Fitting a helical minibinder to a hemerythrin-like protein

This site asks a binder to handle two kinds of chemistry at once. Its helices display phenylalanines and small nonpolar residues among glutamates, aspartates and lysines, and covering the oily parts risks cutting nearby charges off from water. The target is a hemerythrin-like domain-containing protein from Planctomycetota, and the binder is an 80-residue miniprotein that meets it with two helices.

Target sequence: MGATVDSFKATHKAAIDLLGQIDSQSGQKRLDTLNSLKDALLAHVAEENKVITESMGKSDNVFFKSAAQSFIDELGKIAENALLPFFNKYSTPDAVDSGDFVSDFDGIKSALAGRIAFEEGTFYPELEKIGY

Starting binder: MTFSELLLRTFLANARFSVGLILDKASQLERAKREGGPEEEIREFERSIERLLEGFARDTVGFVAAFIPVHEEDERRARQ

Here is the predicted structure of the unmutated complex.
Amino acid sequence: MGATVDSFKATHKAAIDLLGQIDSQSGQKRLDTLNSLKDALLAHVAEENKVITESMGKSDNVFFKSAAQSFIDELGKIAENALLPFFNKYSTPDAVDSGDFVSDFDGIKSALAGRIAFEEGTFYPELEKIGY
Amino acid sequence: MTFSELLLRTFLANARFSVGLILDKASQLERAKREGGPEEEIREFERSIERLLEGFARDTVGFVAAFIPVHEEDERRARQ
Repeated sequence: MGATVDSFKATHKAAIDLLGQIDSQSGQKRLDTLNSLKDALLAHVAEENKVITESMGKSDNVFFKSAAQSFIDELGKIAENALLPFFNKYSTPDAVDSGDFVSDFDGIKSALAGRIAFEEGTFYPELEKIGY
Repeated sequence: MTFSELLLRTFLANARFSVGLILDKASQLERAKREGGPEEEIREFERSIERLLEGFARDTVGFVAAFIPVHEEDERRARQ
């Protein structure tokens, strides 16, 4: 049926929209939108981890299970080493207007875009095959 | 860890998954052909492999396009 995958895709679309809004904003407005993105991403990560862990128990495909474990591990590294430090650094209106913001934000956007594209194109179809 | 290192690790994990899944589908296709399985099933395995190869090519191009400027920025900051 794919209801879980459909929900994750909707969350991805919402996050992509927020990324685009942040590009055109500044100051407090940019910070408010950035904090909305943070909340959306953290909620998505928590729910995705639950589903991925559950899916490993439902699959007999050893390669899928290995890939799923790799996704959990890499998602944790993205959150710890990129997302949380980024959001902590850019926590005031002046910070999000600083010269460093654009290049750091480009790095974040690149990492998210690559992961979202792979998830929707390759990984989520495999989840759908086992009932998600 | 730098952003470019994270992009590379993510790409390598994605590539391993894609290649493994292609190999798994190729094994299933070979078995289906050998055992005289339904033509619809054989065609679906073939379409799946084609789709996976196309996705892998897009992932690779996207990775290279993103990696170069992110790596250059990481190197610039390391010199400061």

Every structure and outcome here is a computed prediction, with no measured affinity behind it. Each variant is made by editing the best binder so far, called the incumbent.

What happens with L6F and L7D in the first helix and R77K in the second? The variant is far inferior by the score. In the incumbent, Leu6 rests against target Ile78 and Ala82, Leu7 covers target Ser110 and Ala111, and Arg77 bonds with target Ser103 and Asp104. Burying an aspartate could be costly, but the variant has no reliable docked structure, and no single edit can be blamed.

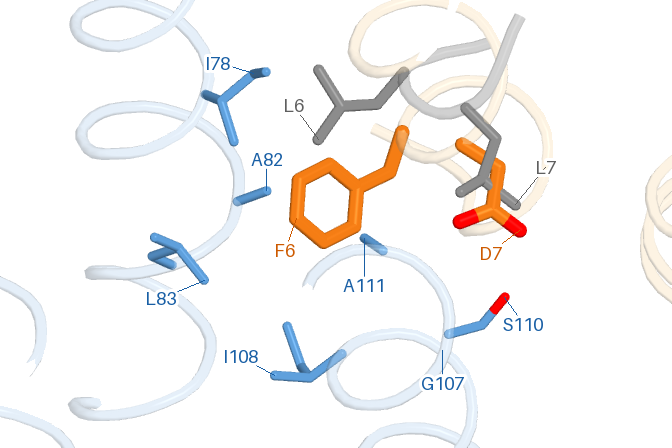
L6F and L7D near target Ile78, Ala82, Ser110 and Ala111, with old side chains in gray, new ones in orange and target residues in blue. In every panel, a dashed line is a polar contact in that particular model; the discussion ignores those that don't recur across predictions.

How does A66L, on the second helix, fare? It is expected to hurt. The alanine has no lasting contact with the target and the leucine only grazes target Ser110, so the contacts leave the decline unexplained.

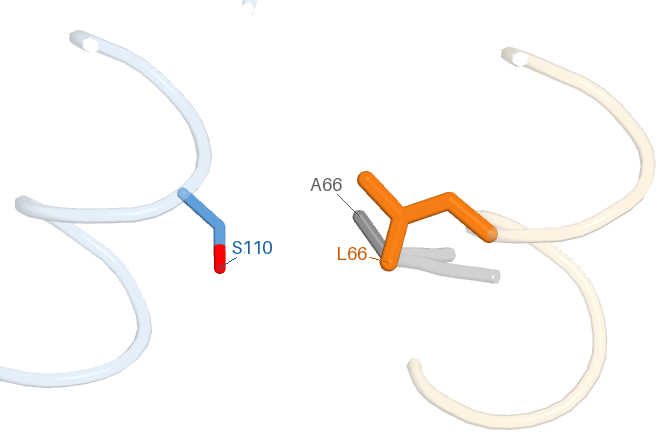
A66L beside target Ser110.

What about F17M, S18Y and G20A, all in the first helix? Together they are predicted to be severely damaging. Binder Phe17 sits among target Phe64, Phe118 and Phe123, while binder Ser18 and Gly20 only skim the surface. Enlarging those two might crowd the interface, though the variant cannot be placed well enough to tell.

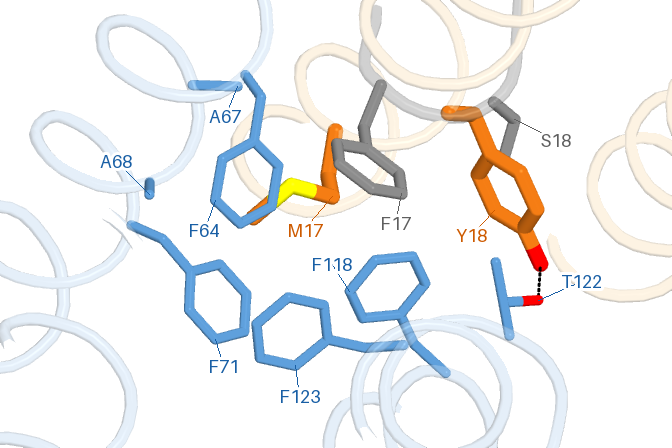
F17M and S18Y with target Phe64, Phe118, Thr122 and Phe123.

Does L52Q change anything? It is expected to hurt badly. This second-helix leucine only brushes target Thr122, yet with glutamine no convincing complex forms. That contact explains little; perhaps the leucine also supports the binder's own fold.

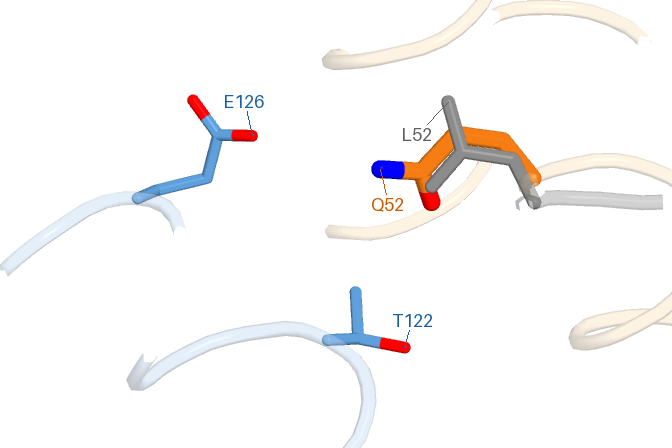
L52Q near target Thr122 and Glu126.

What comes of combining R9W, S18A and G20R? The result is far inferior by the score, and its docking is uncertain. Tryptophan cannot keep the salt bridge from binder Arg9 to target Glu74, and arginine replaces a glycine close to target Phe63. Either could matter, as could the loss of the serine.

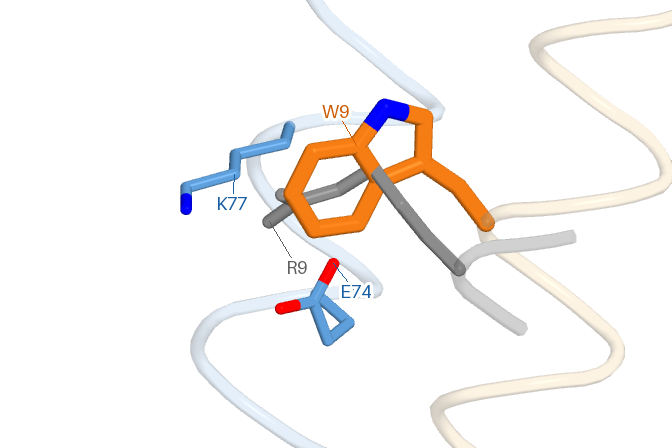
R9W with target Glu74 and Lys77.

And L7G alone? It is predicted to be highly damaging, leaving no dependable binding arrangement. Glycine removes the side chain covering target Ser110 and Ala111 and tends to loosen helices, so both packing and shape may suffer.

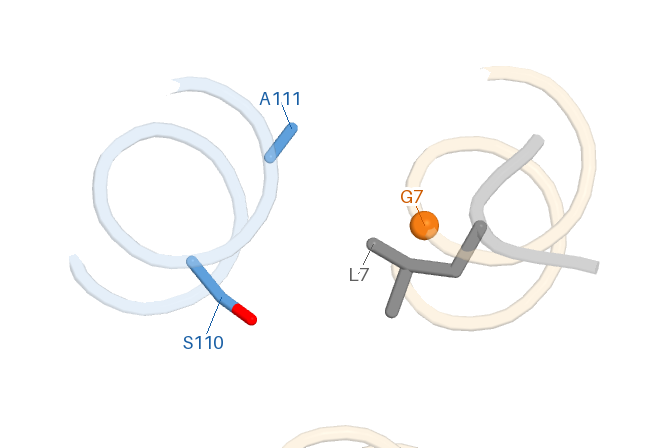
L7G opposite target Ser110 and Ala111.

How do L6F, S18Y and D24A do together? They are expected to hurt greatly. Aromatic rings replace a leucine facing target Ile78 and Ala82 and a serine near target Phe118, while an aspartate near target Asn61 is trimmed. Crowding is plausible, but there is no trustworthy complex in which to check.

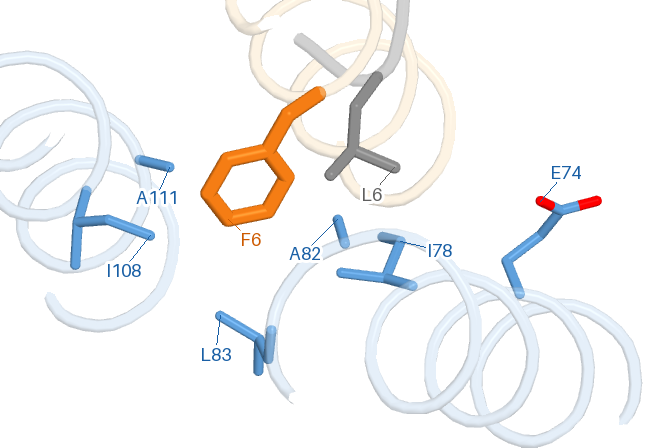
L6F among target Ile78, Ala82, Ile108 and Ala111.

What does D59W do on the second helix? By the score, it is far inferior. The aspartate lightly touches target Phe118, and the variant finds no settled position on the target. There may be too little room here for tryptophan.

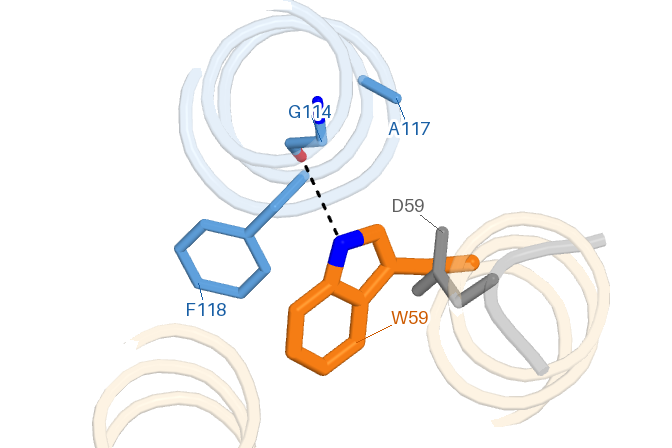
D59W near target Gly114, Ala117 and Phe118.

Where does G20L land? It is predicted to be tolerated, about level with the incumbent, which stays. The glycine scarcely reaches target Phe63, whereas leucine lies against target Ser66 and Ala67, and binder Asp24 gains a hydrogen bond to target Asn61. Extra contacts do not always make a better design.

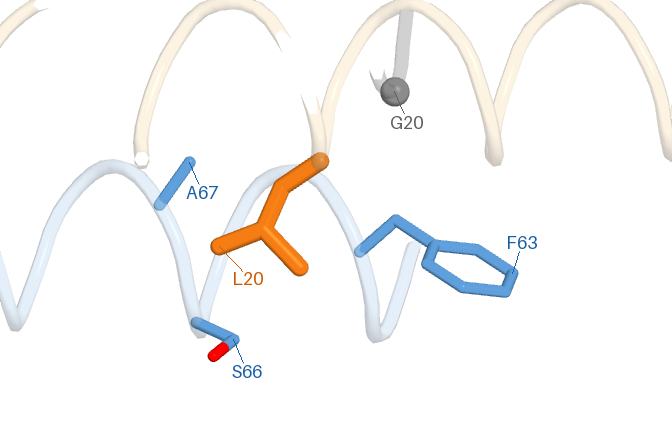
G20L with target Phe63, Ser66 and Ala67.

What is the effect of L6V? It is expected to help, and the variant becomes the incumbent. Valine keeps target Ile78 but gives up Ala82. Meanwhile, binder Met1 reaches that same isoleucine, and binder Arg77 loses its hydrogen bond to target Ser103. The shorter side chain may let the start of the helix settle differently.

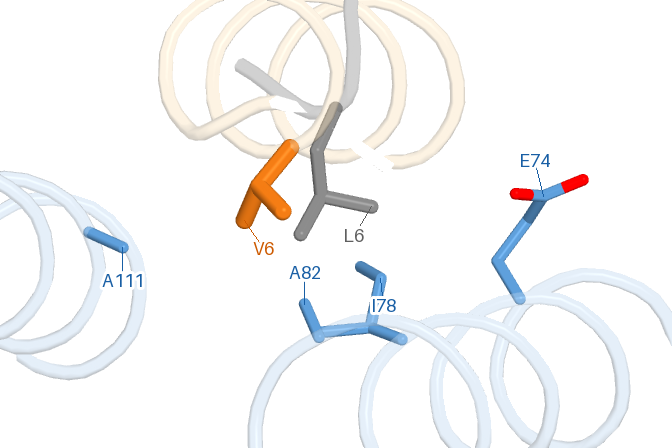
L6V beside target Ile78 and Ala82.

How does R9A compare with this new incumbent? It is inferior by the score. Alanine touches target Ile78 and avoids the positive charge of target Lys77, but it forfeits the salt bridge to target Glu74. That pairing appears to be worth more than both gains.

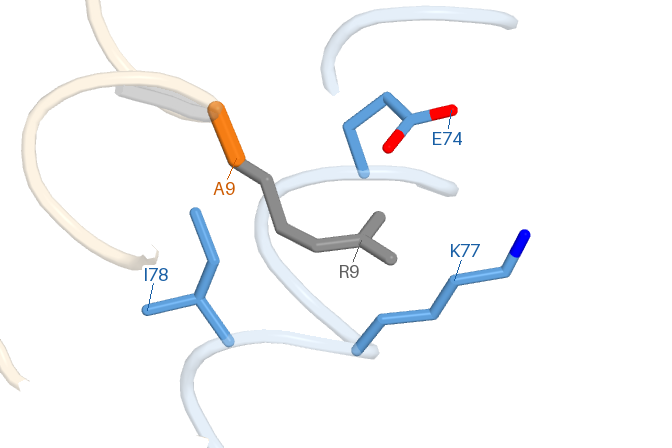
R9A with target Glu74, Lys77 and Ile78.

What does F17M do by itself? It is predicted to be advantageous and is carried forward. Methionine keeps target Phe64, Ala67, Phe118 and Phe123, while trading the target's polar Thr122 and Glu126 for Ala68 and Phe71. A flexible chain probably follows this nonpolar pocket better than a rigid ring. The same edit belongs to an earlier losing trio, which shows how little a group's outcome says about each member.

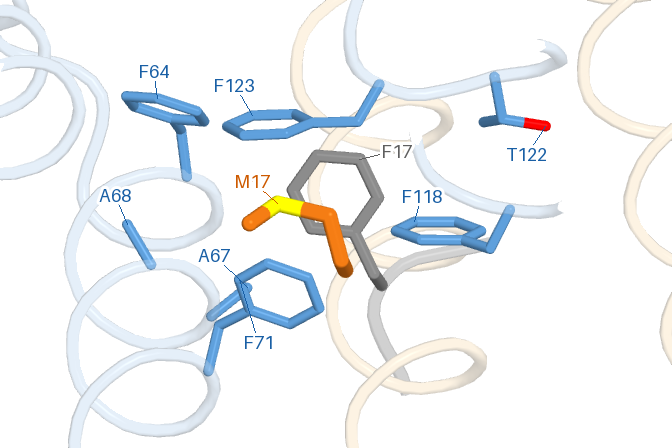
F17M among target Phe64, Ala68, Phe71, Phe118 and Phe123.

And what of A66R? The variant is superior by the score and takes over as incumbent. Where alanine made no steady contact, arginine lies along target Ser110 and Ala113, with no salt bridge. Given the result with leucine, the benefit may come from longer reach and a tip that is comfortable in water.

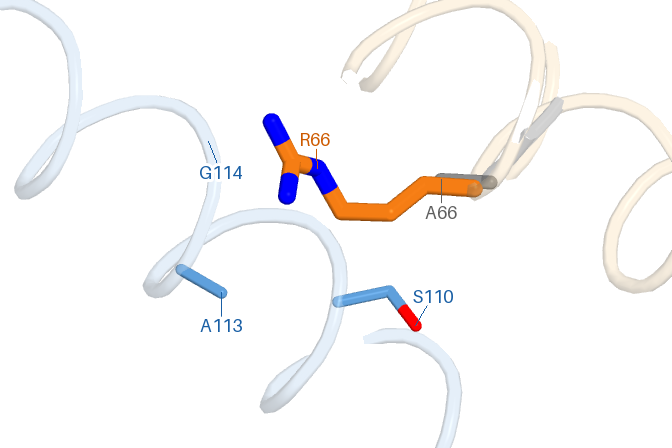
A66R with target Ser110, Ala113 and Gly114.

What follows from T10I, M17W and S27Q in the first helix? The set is expected to hurt. Isoleucine adds target Ile78 and Ala111, tryptophan extends to target Ile52, and glutamine hydrogen bonds to target Asp60 and Asn61, while binder Met1 leaves target Ala82. These mostly richer contacts do not account for the outcome.

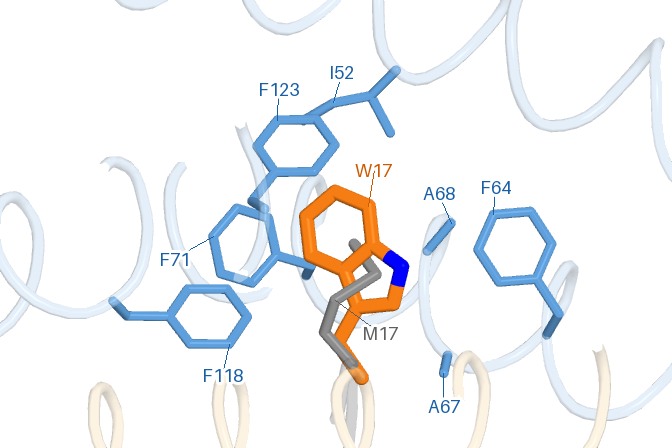
M17W among target Ile52, Phe64, Phe71, Phe118 and Phe123.

How does a variant with V6L, L7V and D24S perform? It is predicted to be advantageous, and all three edits are kept. The restored Leu6 spans target Ile78, Ala82, Ile108 and Ala111, and binder Val7 still covers target Ser110 and Ala111. Binder Ser24 hydrogen bonds to target Asn61, which the aspartate merely rested against, and binder Asn14 gains a bond to the backbone of target Gly114. Since valine earlier beat leucine at position 6, either that preference depends on the surrounding residues or the other edits outweigh it.

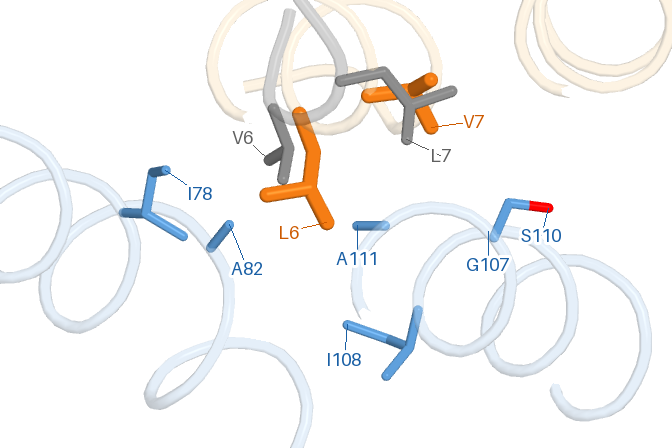
V6L and L7V with target Ile78, Ala82, Ile108, Ser110 and Ala111.

Does R16K make a difference? It is predicted to be tolerated, with no real change, so the incumbent stands. Both side chains reach from the first helix to hydrogen bond with target Ser70, which likely explains the tie.

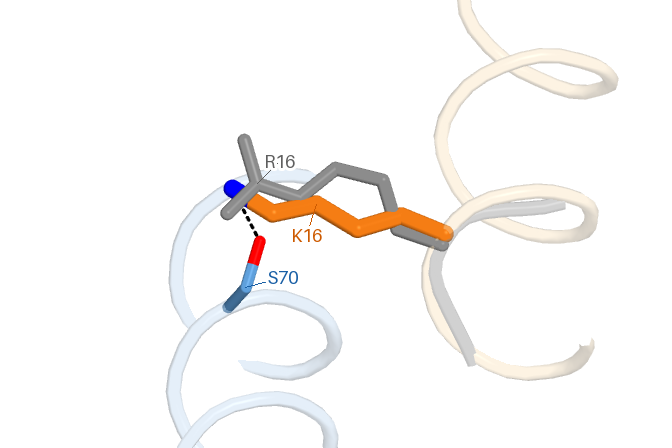
R16K beside target Ser70.

What happens when M17I joins the second-helix edits S48E and R77H? The combination is far inferior by the score. Glutamate gains a salt bridge to target Lys129, but histidine loses those to target Asp100 and Asp104. Isoleucine exchanges target Ala67 and Ala68 for Ser70, and binder Leu6 slips off target Ile78 and Ile108. Any of these losses could contribute.

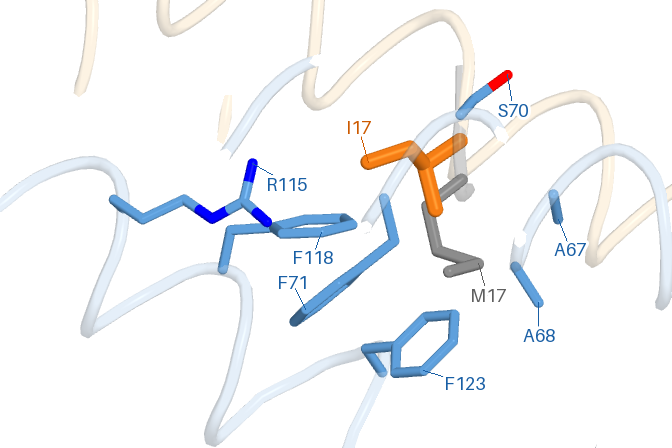
M17I with target Ala67, Ala68, Ser70, Phe71 and Phe118.

The best design overall carries L7V, F17M, D24S and A66R, with position 6 back at leucine. It is far superior to the start by the score, and its interface is modelled with confidence.

Final binder: MTFSELVLRTFLANARMSVGLILSKASQLERAKREGGPEEEIREFERSIERLLEGFARDTVGFVARFIPVHEEDERRARQ

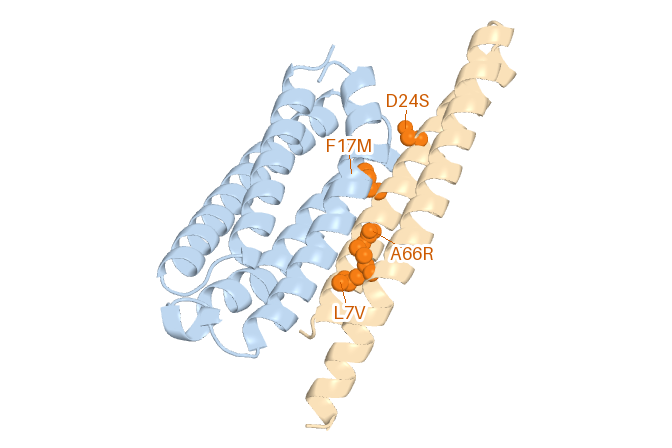
The final complex, with the target in pale blue, the binder in pale orange and side chains that differ from the start as orange spheres.

The predictions favor a binder whose first helix carries most of the interface. Binder Phe3 and aliphatic side chains at positions 6 and 7 cover the patch around target Ile78, Ile108 and Ala111, and a flexible methionine at 17 fills the target's phenylalanine pocket. Polar residues line this strip: arginine at 9 for target Glu74, arginine or lysine at 16 for target Ser70, and serine at 24 for target Asn61, although that serine is tested only in combination. On the second helix, the predictions favor leucine at 52, aspartate at 59 and arginine at 66, with less direct support for arginine at 77 facing target Asp100 and Asp104.

They argue against glycine at binder position 7, alanine at 9, glutamine at 52, tryptophan at 59 and leucine at 66. Aromatic rings at 6 or 18, aspartate at 7, and tryptophan or isoleucine at 17 also deserve caution, though each appears only alongside other edits.